# Side chains at a minibinder's interface with ribonuclease P protein component 1

The target is ribonuclease P protein component 1 from Thermoproteota, a subunit of the enzyme that trims the 5′ ends of precursor tRNAs. Its site consists of an exposed β-strand edge, a hydrophobic patch beside it, and neighboring segments rich in lysine.

Target sequence, which may be a single domain of the protein: MKINKKNLIYHEIIGLYVCIVKHLDPSIEGKCGKILYETKNTIIIETNKGKATILKKGAIFEIKIDNERVVVLGDNLIGRPEDRIKKILK

Starting minibinder, 89 residues: MTIKEFLRKILRELRRRQERKGVKDIEKVLSEAEIILKAILSLNLEEFPDGTKFYVVLLAPLKKDPSEHEPFAITFSKKELEKAKRDSQ

Co-folded model of the target and the binder:
């Protein structure tokens, strides 16, 4: 399955490497890790210090896809993938 | 290139999409883009391989059904961002 900058919003993000560029909680800014799973409102990432639960709302994520970095508002990733696809269908 | 110049690129693409797809709230989407760009410029760009591309992904609501959105991505190179960071000092 081909993931790219346009389908990231509704596609599986589990397994992708993410860094938290900006967050309402500044203590987690700069944390990075592999996304283990997600809920409607959070992602759970594996950092070098263990698992961290990160709220999507109010965040700016940098997601690594191949040699590219996709920067997206966490607000745009709220919801399960199947629910997010409804936001971008015409 | 400065943040202002990056925002002009984004605005130009938003205007194009407004004409072709009927997106709305482009001023709000542009303000979101500025927040993202400032966050990108705060990154330690030396950590990224040369040739890294950065995509800023935004969602613009459609006028005919605001629950639907048009996804929008703009690409910036590492070199463009490094130059913008130097010019902002």
């Amino acid at each position: 399955m081909k993931i790219n900058k346009k389908n990231l919003i509704y596609h599986e993000i589990i397994g992708l490497y993410v860094c938290i560029v900006k967050h309402l909680d500044p203590s987690i800014e700069g944390k990075c890790g592999k996304i283990l799973y997600e809920t409607k409102n959070t992602i759970i990432i594996e950092t070098n210090k263990g698992k961290a639960t990160i709220l999507k709302k109010g965040a700016i994520f940098e997601i690594k896809i191949d040699n590219e970095r996709v920067v997206v508002l966490g607000d745009n990733l709220i919801g399960r993938p199947e629910d997010r696809i409804k936001k971008i269908l015409k | 290139m400065t943040i202002k110049e990056f925002l002009r690129k984004i605005l130009r693409e938003l205007r194009r999409r407004q004409e072709r797809k009927g997106v709305k709230d482009i001023e709000k989407v542009l303000s979101e883009a500025e927040i993202i760009l400032k966050a990108i410029l705060s990154l330690n760009l030396e950590e990224f391989p040369d040739g890294t591309k950065f995509y800023v992904v935004l969602l613009a609501p459609l006028k005919k059904d605001p629950s639907e959105h048009e996804p929008f991505a703009i690409t910036f190179s590492k070199k463009e961002l490094e130059k913008a960071k130097r010019d902002s000092q």

The structures and binding effects described here are all model predictions, and experiments might show something different.

In the starting complex, the binder's first strand pairs with the target's edge, with backbone hydrogen bonds running from binder K53, Y55 and V57 to target R69 and V71. The binder's second helix covers target I60, V71 and L73, and its second strand meets target K87 and I88. Each variant is made from the best design so far and compared with it.

## The second strand and the helices

P71W, in the binder's second strand, is predicted to impair binding. The proline rests against target I88, whereas the tryptophan variant has no reliable bound pose from which to read contacts. An indole may be too large for this spot, or the backbone may need proline's constraint. P71 stays.

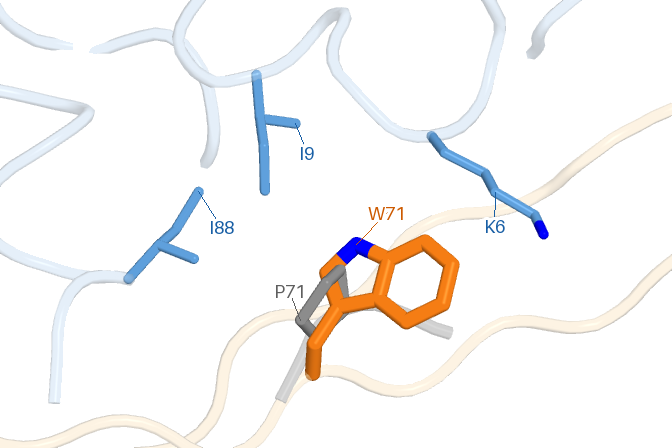
P71W with target K6, I9 and I88, showing the old side chain in gray, the new one in orange and target residues in blue. Dashes in these pictures mark polar contacts in a single prediction; the text counts only contacts that most of the models share.

K21T+E32G, which alters the first and second helices, is disfavored by the calculation. Binder K21 has no persistent contact with the target, while E32 lies against target L73. The variant cannot be placed with confidence. Glycine removes the side chain that meets L73 and tends to loosen helices, so it is a plausible cause, but the two effects cannot be separated. Neither substitution is kept.

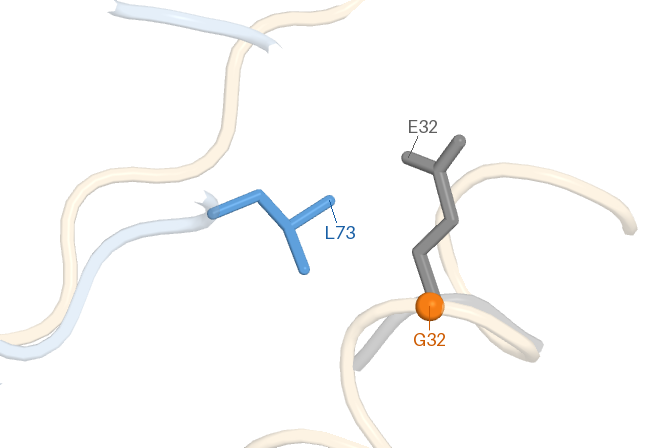
E32G beside target L73, with the variant superimposed on the earlier design's pose.

## The loops and the rim of the site

F48H+V56I is predicted to improve binding greatly. In the loop before the binder's first strand, F48 lies against target E62 and R69. H48 keeps the packing on R69 and forms a hydrogen bond to E62. Position 56, in the strand itself, only grazes target V71 as either valine or isoleucine. A ring that can hydrogen-bond plausibly suits this charged surface better than phenylalanine does, although isoleucine could also contribute through the binder's own packing. The credit belongs to the pair, and this variant becomes the best design so far.

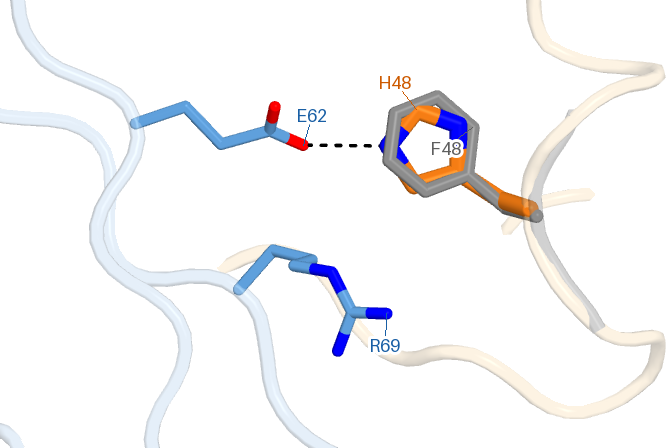
F48H with target E62 and R69.

S42E, at the end of the second helix, is predicted to be harmless but brings no gain. The serine skims target V21 and K22, and the glutamate reaches K22 to form a salt bridge. Elsewhere, binder A73 loses its packing on target K5. An exposed ion pair often earns little more than it costs to strip water from the charges, which may apply here. S42 is retained.

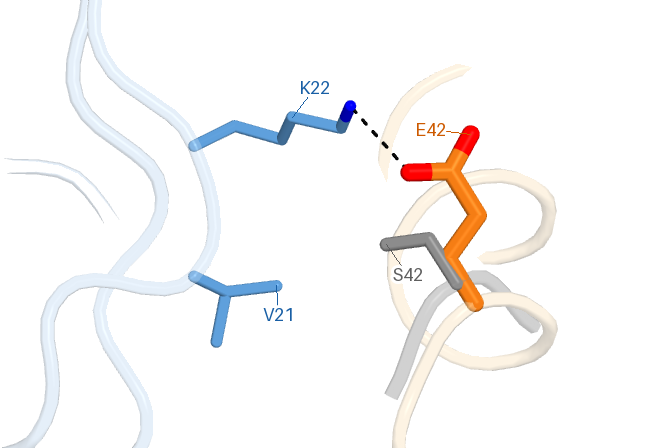
S42E with target V21 and K22.

With S67D, in the loop before the second strand, predicted binding is about the same. Serine and aspartate both make only marginal contact with target K87, and binder A73 again comes away from target K5. A negative charge might seem attractive near the target's lysines, but this one forms no salt bridge. It is not carried forward.

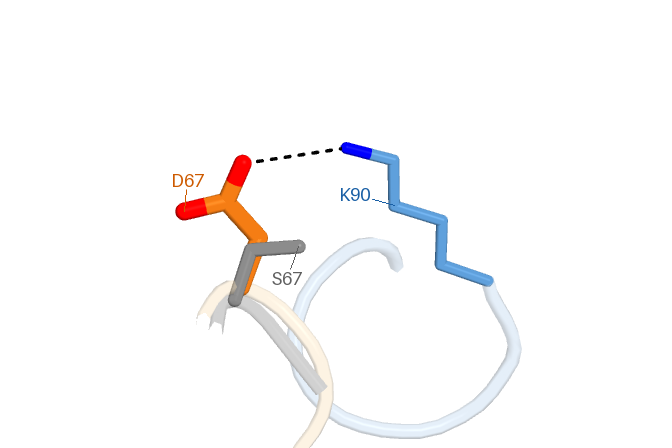
S67D with target K90.

L59P, in the first strand, is expected to hurt. Proline still touches target I9 and N76, as leucine does, but the surroundings rearrange. Binder L62 now meets target I88, binder E70 forms a salt bridge with target K6, and binder P71 leans on that same lysine, while binder A73 leaves target K5. Proline lacks an amide hydrogen and fits poorly in most strand positions, so backbone strain may outweigh the added contacts. L59 stays.

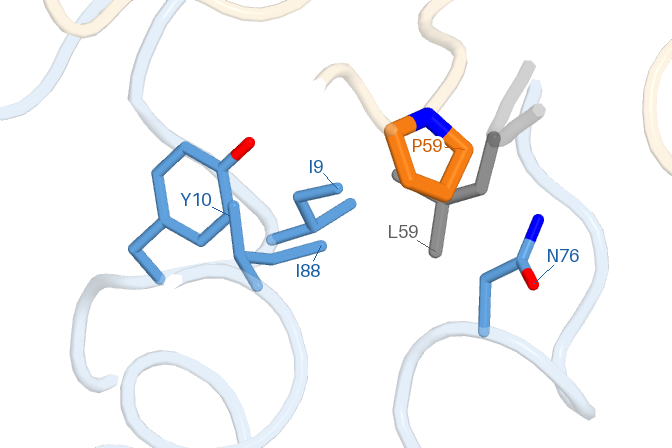
L59P among target I9, Y10, N76 and I88.

The calculation is indifferent to S67Q. Where serine just brushes target K87, the longer glutamine makes a hydrogen bond to target K90. That lysine ends the target chain and is probably mobile and well hydrated, so a bond to it may be worth little. The best design so far still carries only F48H+V56I.

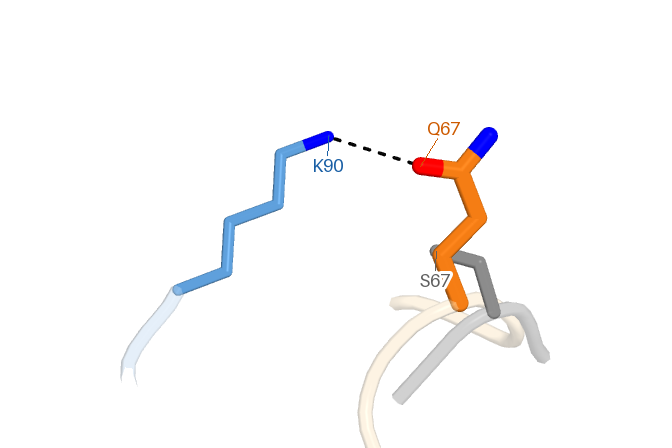
S67Q with target K90.

## The hydrophobic patch and the strand beside it

I36L, in the second helix, is predicted to be helpful. Isoleucine covers target V71 and L73, and leucine keeps both while also reaching V72. In addition, binder L43 settles against target E62, and binder K53 gains a backbone hydrogen bond with target N67. The two side chains have the same volume, so shape is the likely difference: leucine branches farther from the backbone and is also more comfortable in a helix. I36L joins F48H+V56I in the best design so far.

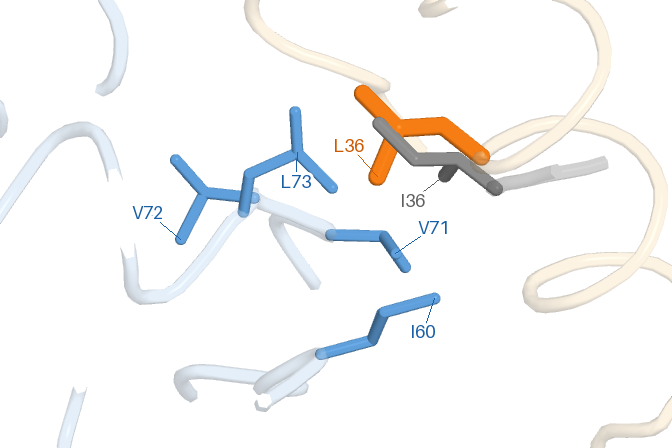
I36L with target I60, V71, V72 and L73.

F54D, in the first strand, is strongly disfavored by the calculation. The phenylalanine lies against target R69, and with aspartate no dependable complex emerges. Although a carboxylate could in principle pair with arginine, the position seems to need the broad nonpolar face of the ring. Aspartate is also a poor strand former and may unsettle the segment that pairs with the target. F54 is kept.

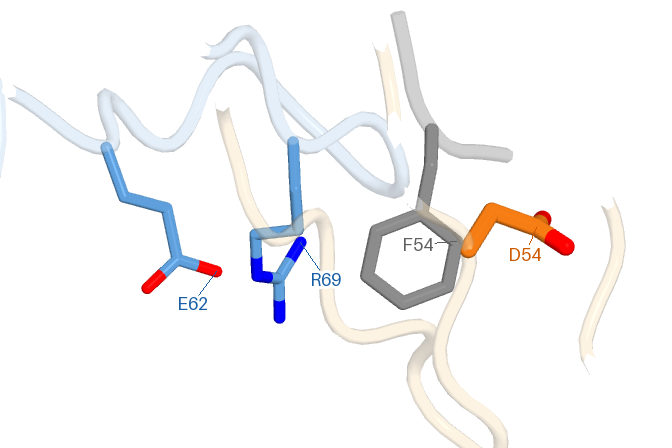
F54D with target E62 and R69, the variant overlaid on the earlier design's pose.

Predicted binding is weaker with L36A. Leucine spans target V71, V72 and L73, whereas alanine scarcely reaches V71 and L73. Alanine is an excellent helix former, so the loss suggests that helix preference alone is insufficient here and that the side chain must extend to the patch. L36 remains.

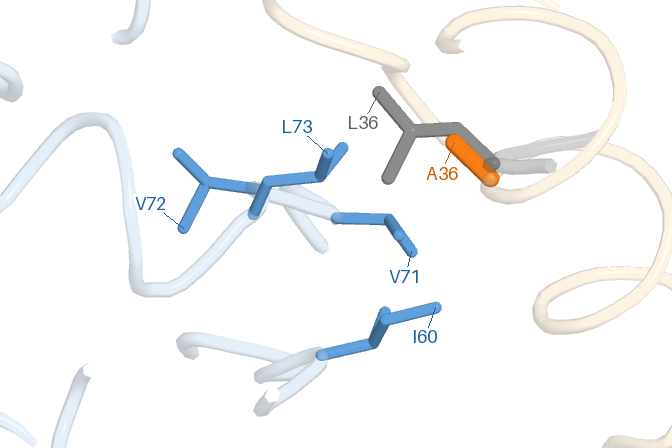
L36A with target I60, V71, V72 and L73.

A39W, one turn along the same helix, is expected to hurt badly. Alanine sits against target I60, and tryptophan touches target V21 and K22 as well. Its neighbors lose out: binder L36 gains target I60 but gives up V71 and V72, and binder L43 parts from target V21. The large ring probably props the helix away from the surface it otherwise covers. A39 stays.

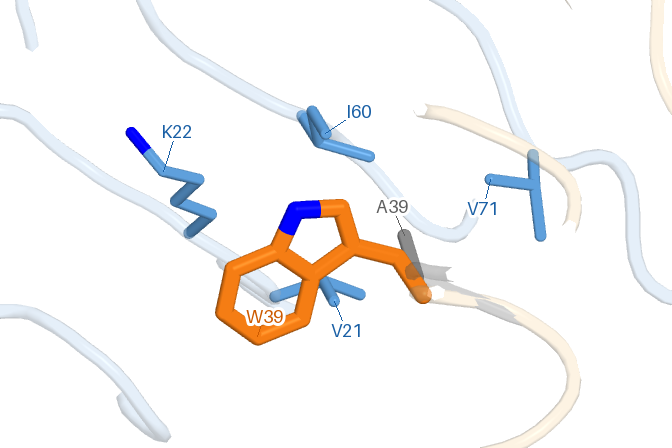
A39W with target V21, K22, I60 and V71.

## The flanks of the paired strands

H69N+A73Q, both in the second strand, is predicted to be neutral. Binder H69 only lightly touches target K87 and I88 in the best design so far, while N69 makes backbone hydrogen bonds with target K87 and L89. Binder A73 rests on target K5, but Q73 merely skims K5 and K6, and binder V57 loses its packing on target V70. Gains and losses may cancel, or each may be minor. The pair is not adopted.

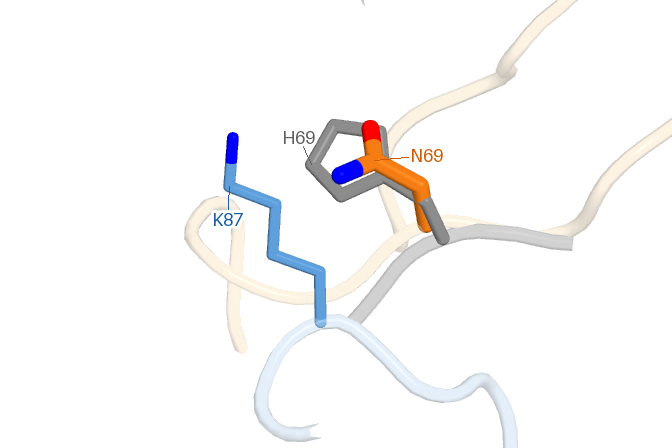
H69N with target K87.

L43M, in the loop after the second helix, leaves predicted binding essentially unchanged. Methionine covers target V21 and E62 just as leucine does, and binder L36 picks up target I60. The position appears to accept either of these similarly sized hydrophobic side chains, and leucine stays.

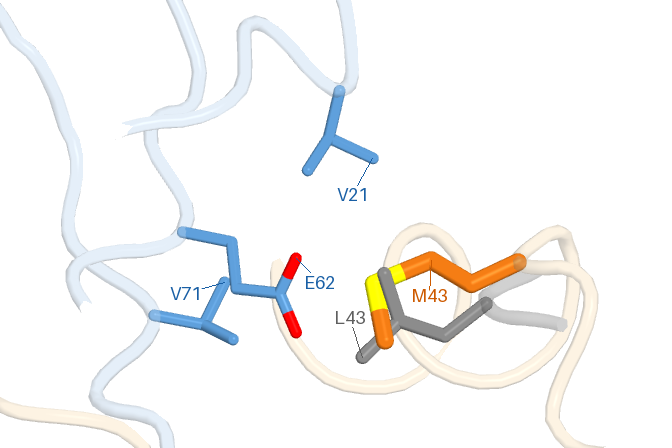
L43M with target V21, E62 and V71.

S67Q, now made in the design that carries L36, is again predicted to be harmless, with no benefit. Here the serine makes the hydrogen bond to target K90, and the glutamine only grazes target K87. Binder L36 also gains contact with target I60. The K90 bond has thus appeared in one comparison and disappeared in another with no clear effect, which suggests that it contributes little. S67 is retained.

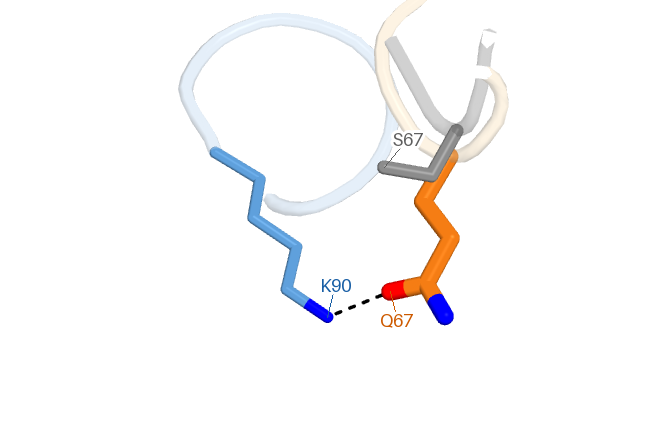
S67Q alongside target K90.

V57I, in the first strand, is neither favored nor disfavored by the calculation. Both residues lie against target I9 and V70 and keep the backbone hydrogen bond with target V71. The extra methyl group brings target L8 within reach, while binder A73 loses target K5. Either β-branched side chain seems to serve the strand, and valine is kept.

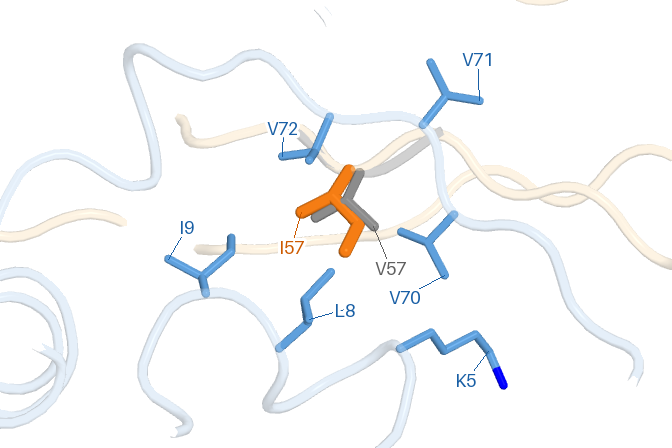
V57I among target K5, L8, I9, V70, V71 and V72.

I56Y+H69W is predicted to be very harmful. Beforehand, binder I56 has only glancing contact with target V71, as does binder H69 with target K87 and I88. With both large aromatics present, the model finds no convincing placement for the binder. The old contacts do not explain so large a loss. Crowding within the binder or against the target is possible, but neither substitution can be singled out, and both are dropped.

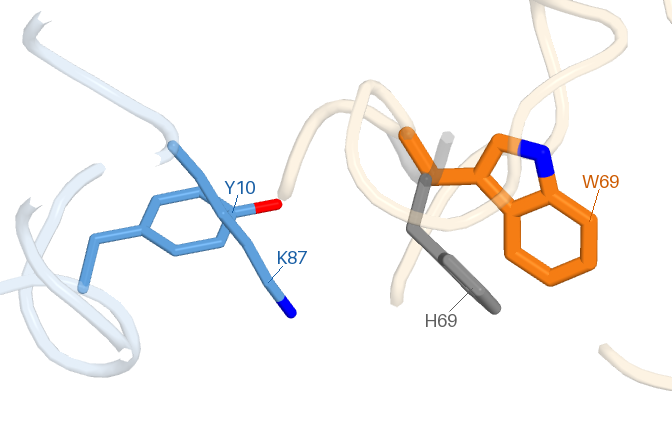
H69W with target Y10 and K87.

H69E makes no appreciable difference to predicted binding. In place of histidine's light touch on target K87 and I88, E69 has a backbone hydrogen bond with K87, and its carboxylate forms no salt bridge. Together with the asparagine variant, this suggests some latitude for polar side chains here. H69 stays.

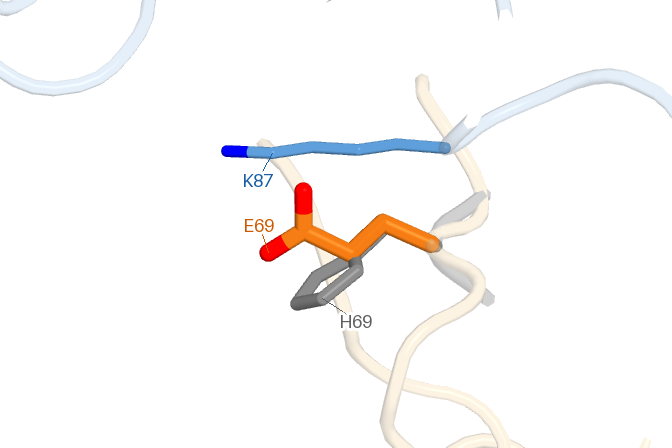
H69E with target K87.

## The strand edge and the adjoining helix

Y55S, in the middle of the first strand, is predicted to improve binding. Tyrosine lies across target K5, E68 and V70 and makes a hydrogen bond to that glutamate. Serine gives up the packing but keeps a hydrogen bond to target E68, along with the backbone bonds to target R69 and V71. Nearby, binder K53 comes to rest on target E68, binder L36 reaches target I60, and binder H48 switches its hydrogen bond from target E62 to R69. The smaller side chain may let the two proteins settle together more comfortably while preserving the polar links. Y55S is added to the best design so far.

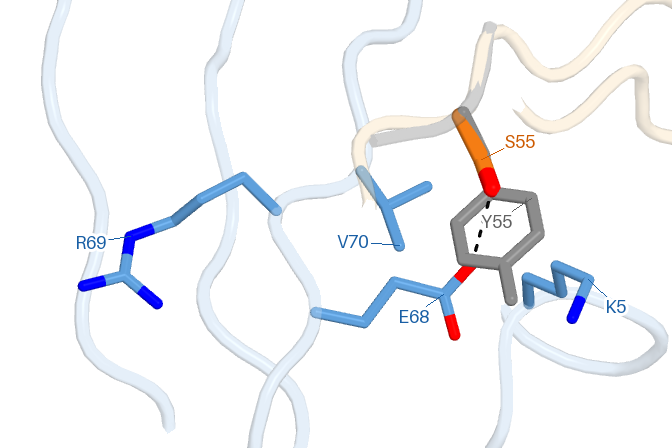
Y55S with target K5, E68, R69 and V70.

With L36K+G51A, predicted binding is much weaker. Binder L36 covers target I60, V71, V72 and L73, of which lysine keeps only L73, adding a hydrogen bond to target N76. In the loop before the first strand, G51 hardly meets target N67, whereas A51 presses on target R69. Binder T52 gains a hydrogen bond to target N67, but binder K53 ends up near the like charge of target K5. Binder L43 also loses target V21, and binder V57 loses target I9 and V70. A charge on the hydrophobic patch is a likely cause, consistent with the cost of removing that packing in L36A, though losing glycine's flexibility may matter too. Neither substitution is kept.

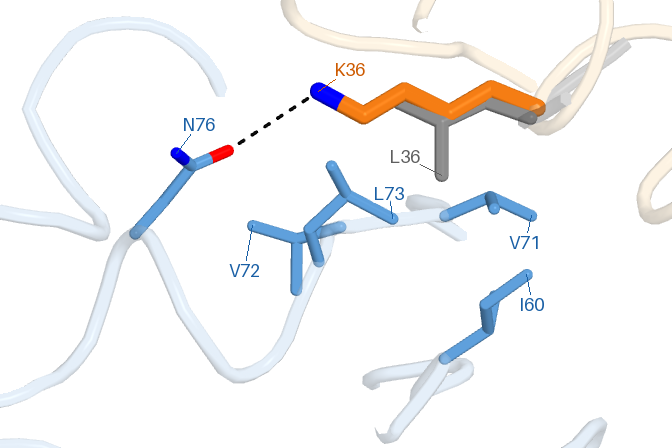
L36K with target I60, V71, V72, L73 and N76.

## The interface as a whole

The best design overall carries I36L+F48H+Y55S+V56I. It is predicted to bind far better than the starting design, and its interface is modelled with confidence.

Its sequence: MTIKEFLRKILRELRRRQERKGVKDIEKVLSEAEILLKAILSLNLEEHPDGTKFSIVLLAPLKKDPSEHEPFAITFSKKELEKAKRDSQ

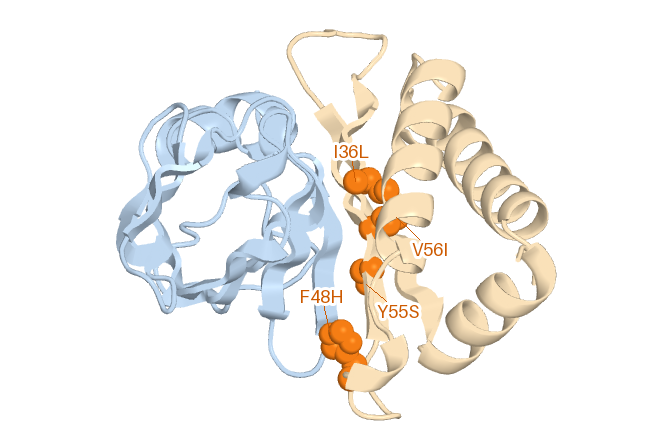
The whole final complex, with the target in pale blue, the binder in pale orange and the side chains that differ from the start as orange spheres.

The predictions favor a binder that pairs a regular strand with target R69 and V71, through the backbone of binder positions 53, 55 and 57. Along that strand they prefer phenylalanine to aspartate at 54, a small hydrogen-bonding serine to tyrosine at 55, and leucine to proline at 59. Either valine or isoleucine serves at 57. Histidine at 48, beside target E62 and R69, is favored together with isoleucine at 56, though their separate contributions are unknown.

Over the hydrophobic patch, the calculation favors a close-fitting helix. Leucine at binder position 36 spreads across target I60, V71, V72 and L73, a small alanine at 39 leaves it room, and leucine or methionine at 43 covers target V21. Binder I40 also rests on target V71 but is never varied. Toward the edges, the predictions support keeping binder P71 against target I88 and, less certainly, binder E32 against target L73.

The changes to avoid, by these predictions, are tryptophan at 39 or 71, large aromatics at 56 and 69 together, residues that suit the paired strand poorly, and a short or probably a charged side chain at 36. Extra polar contacts to the target's rim lysines, from binder positions 42, 67 or 69, are tolerated but bring no computed gain.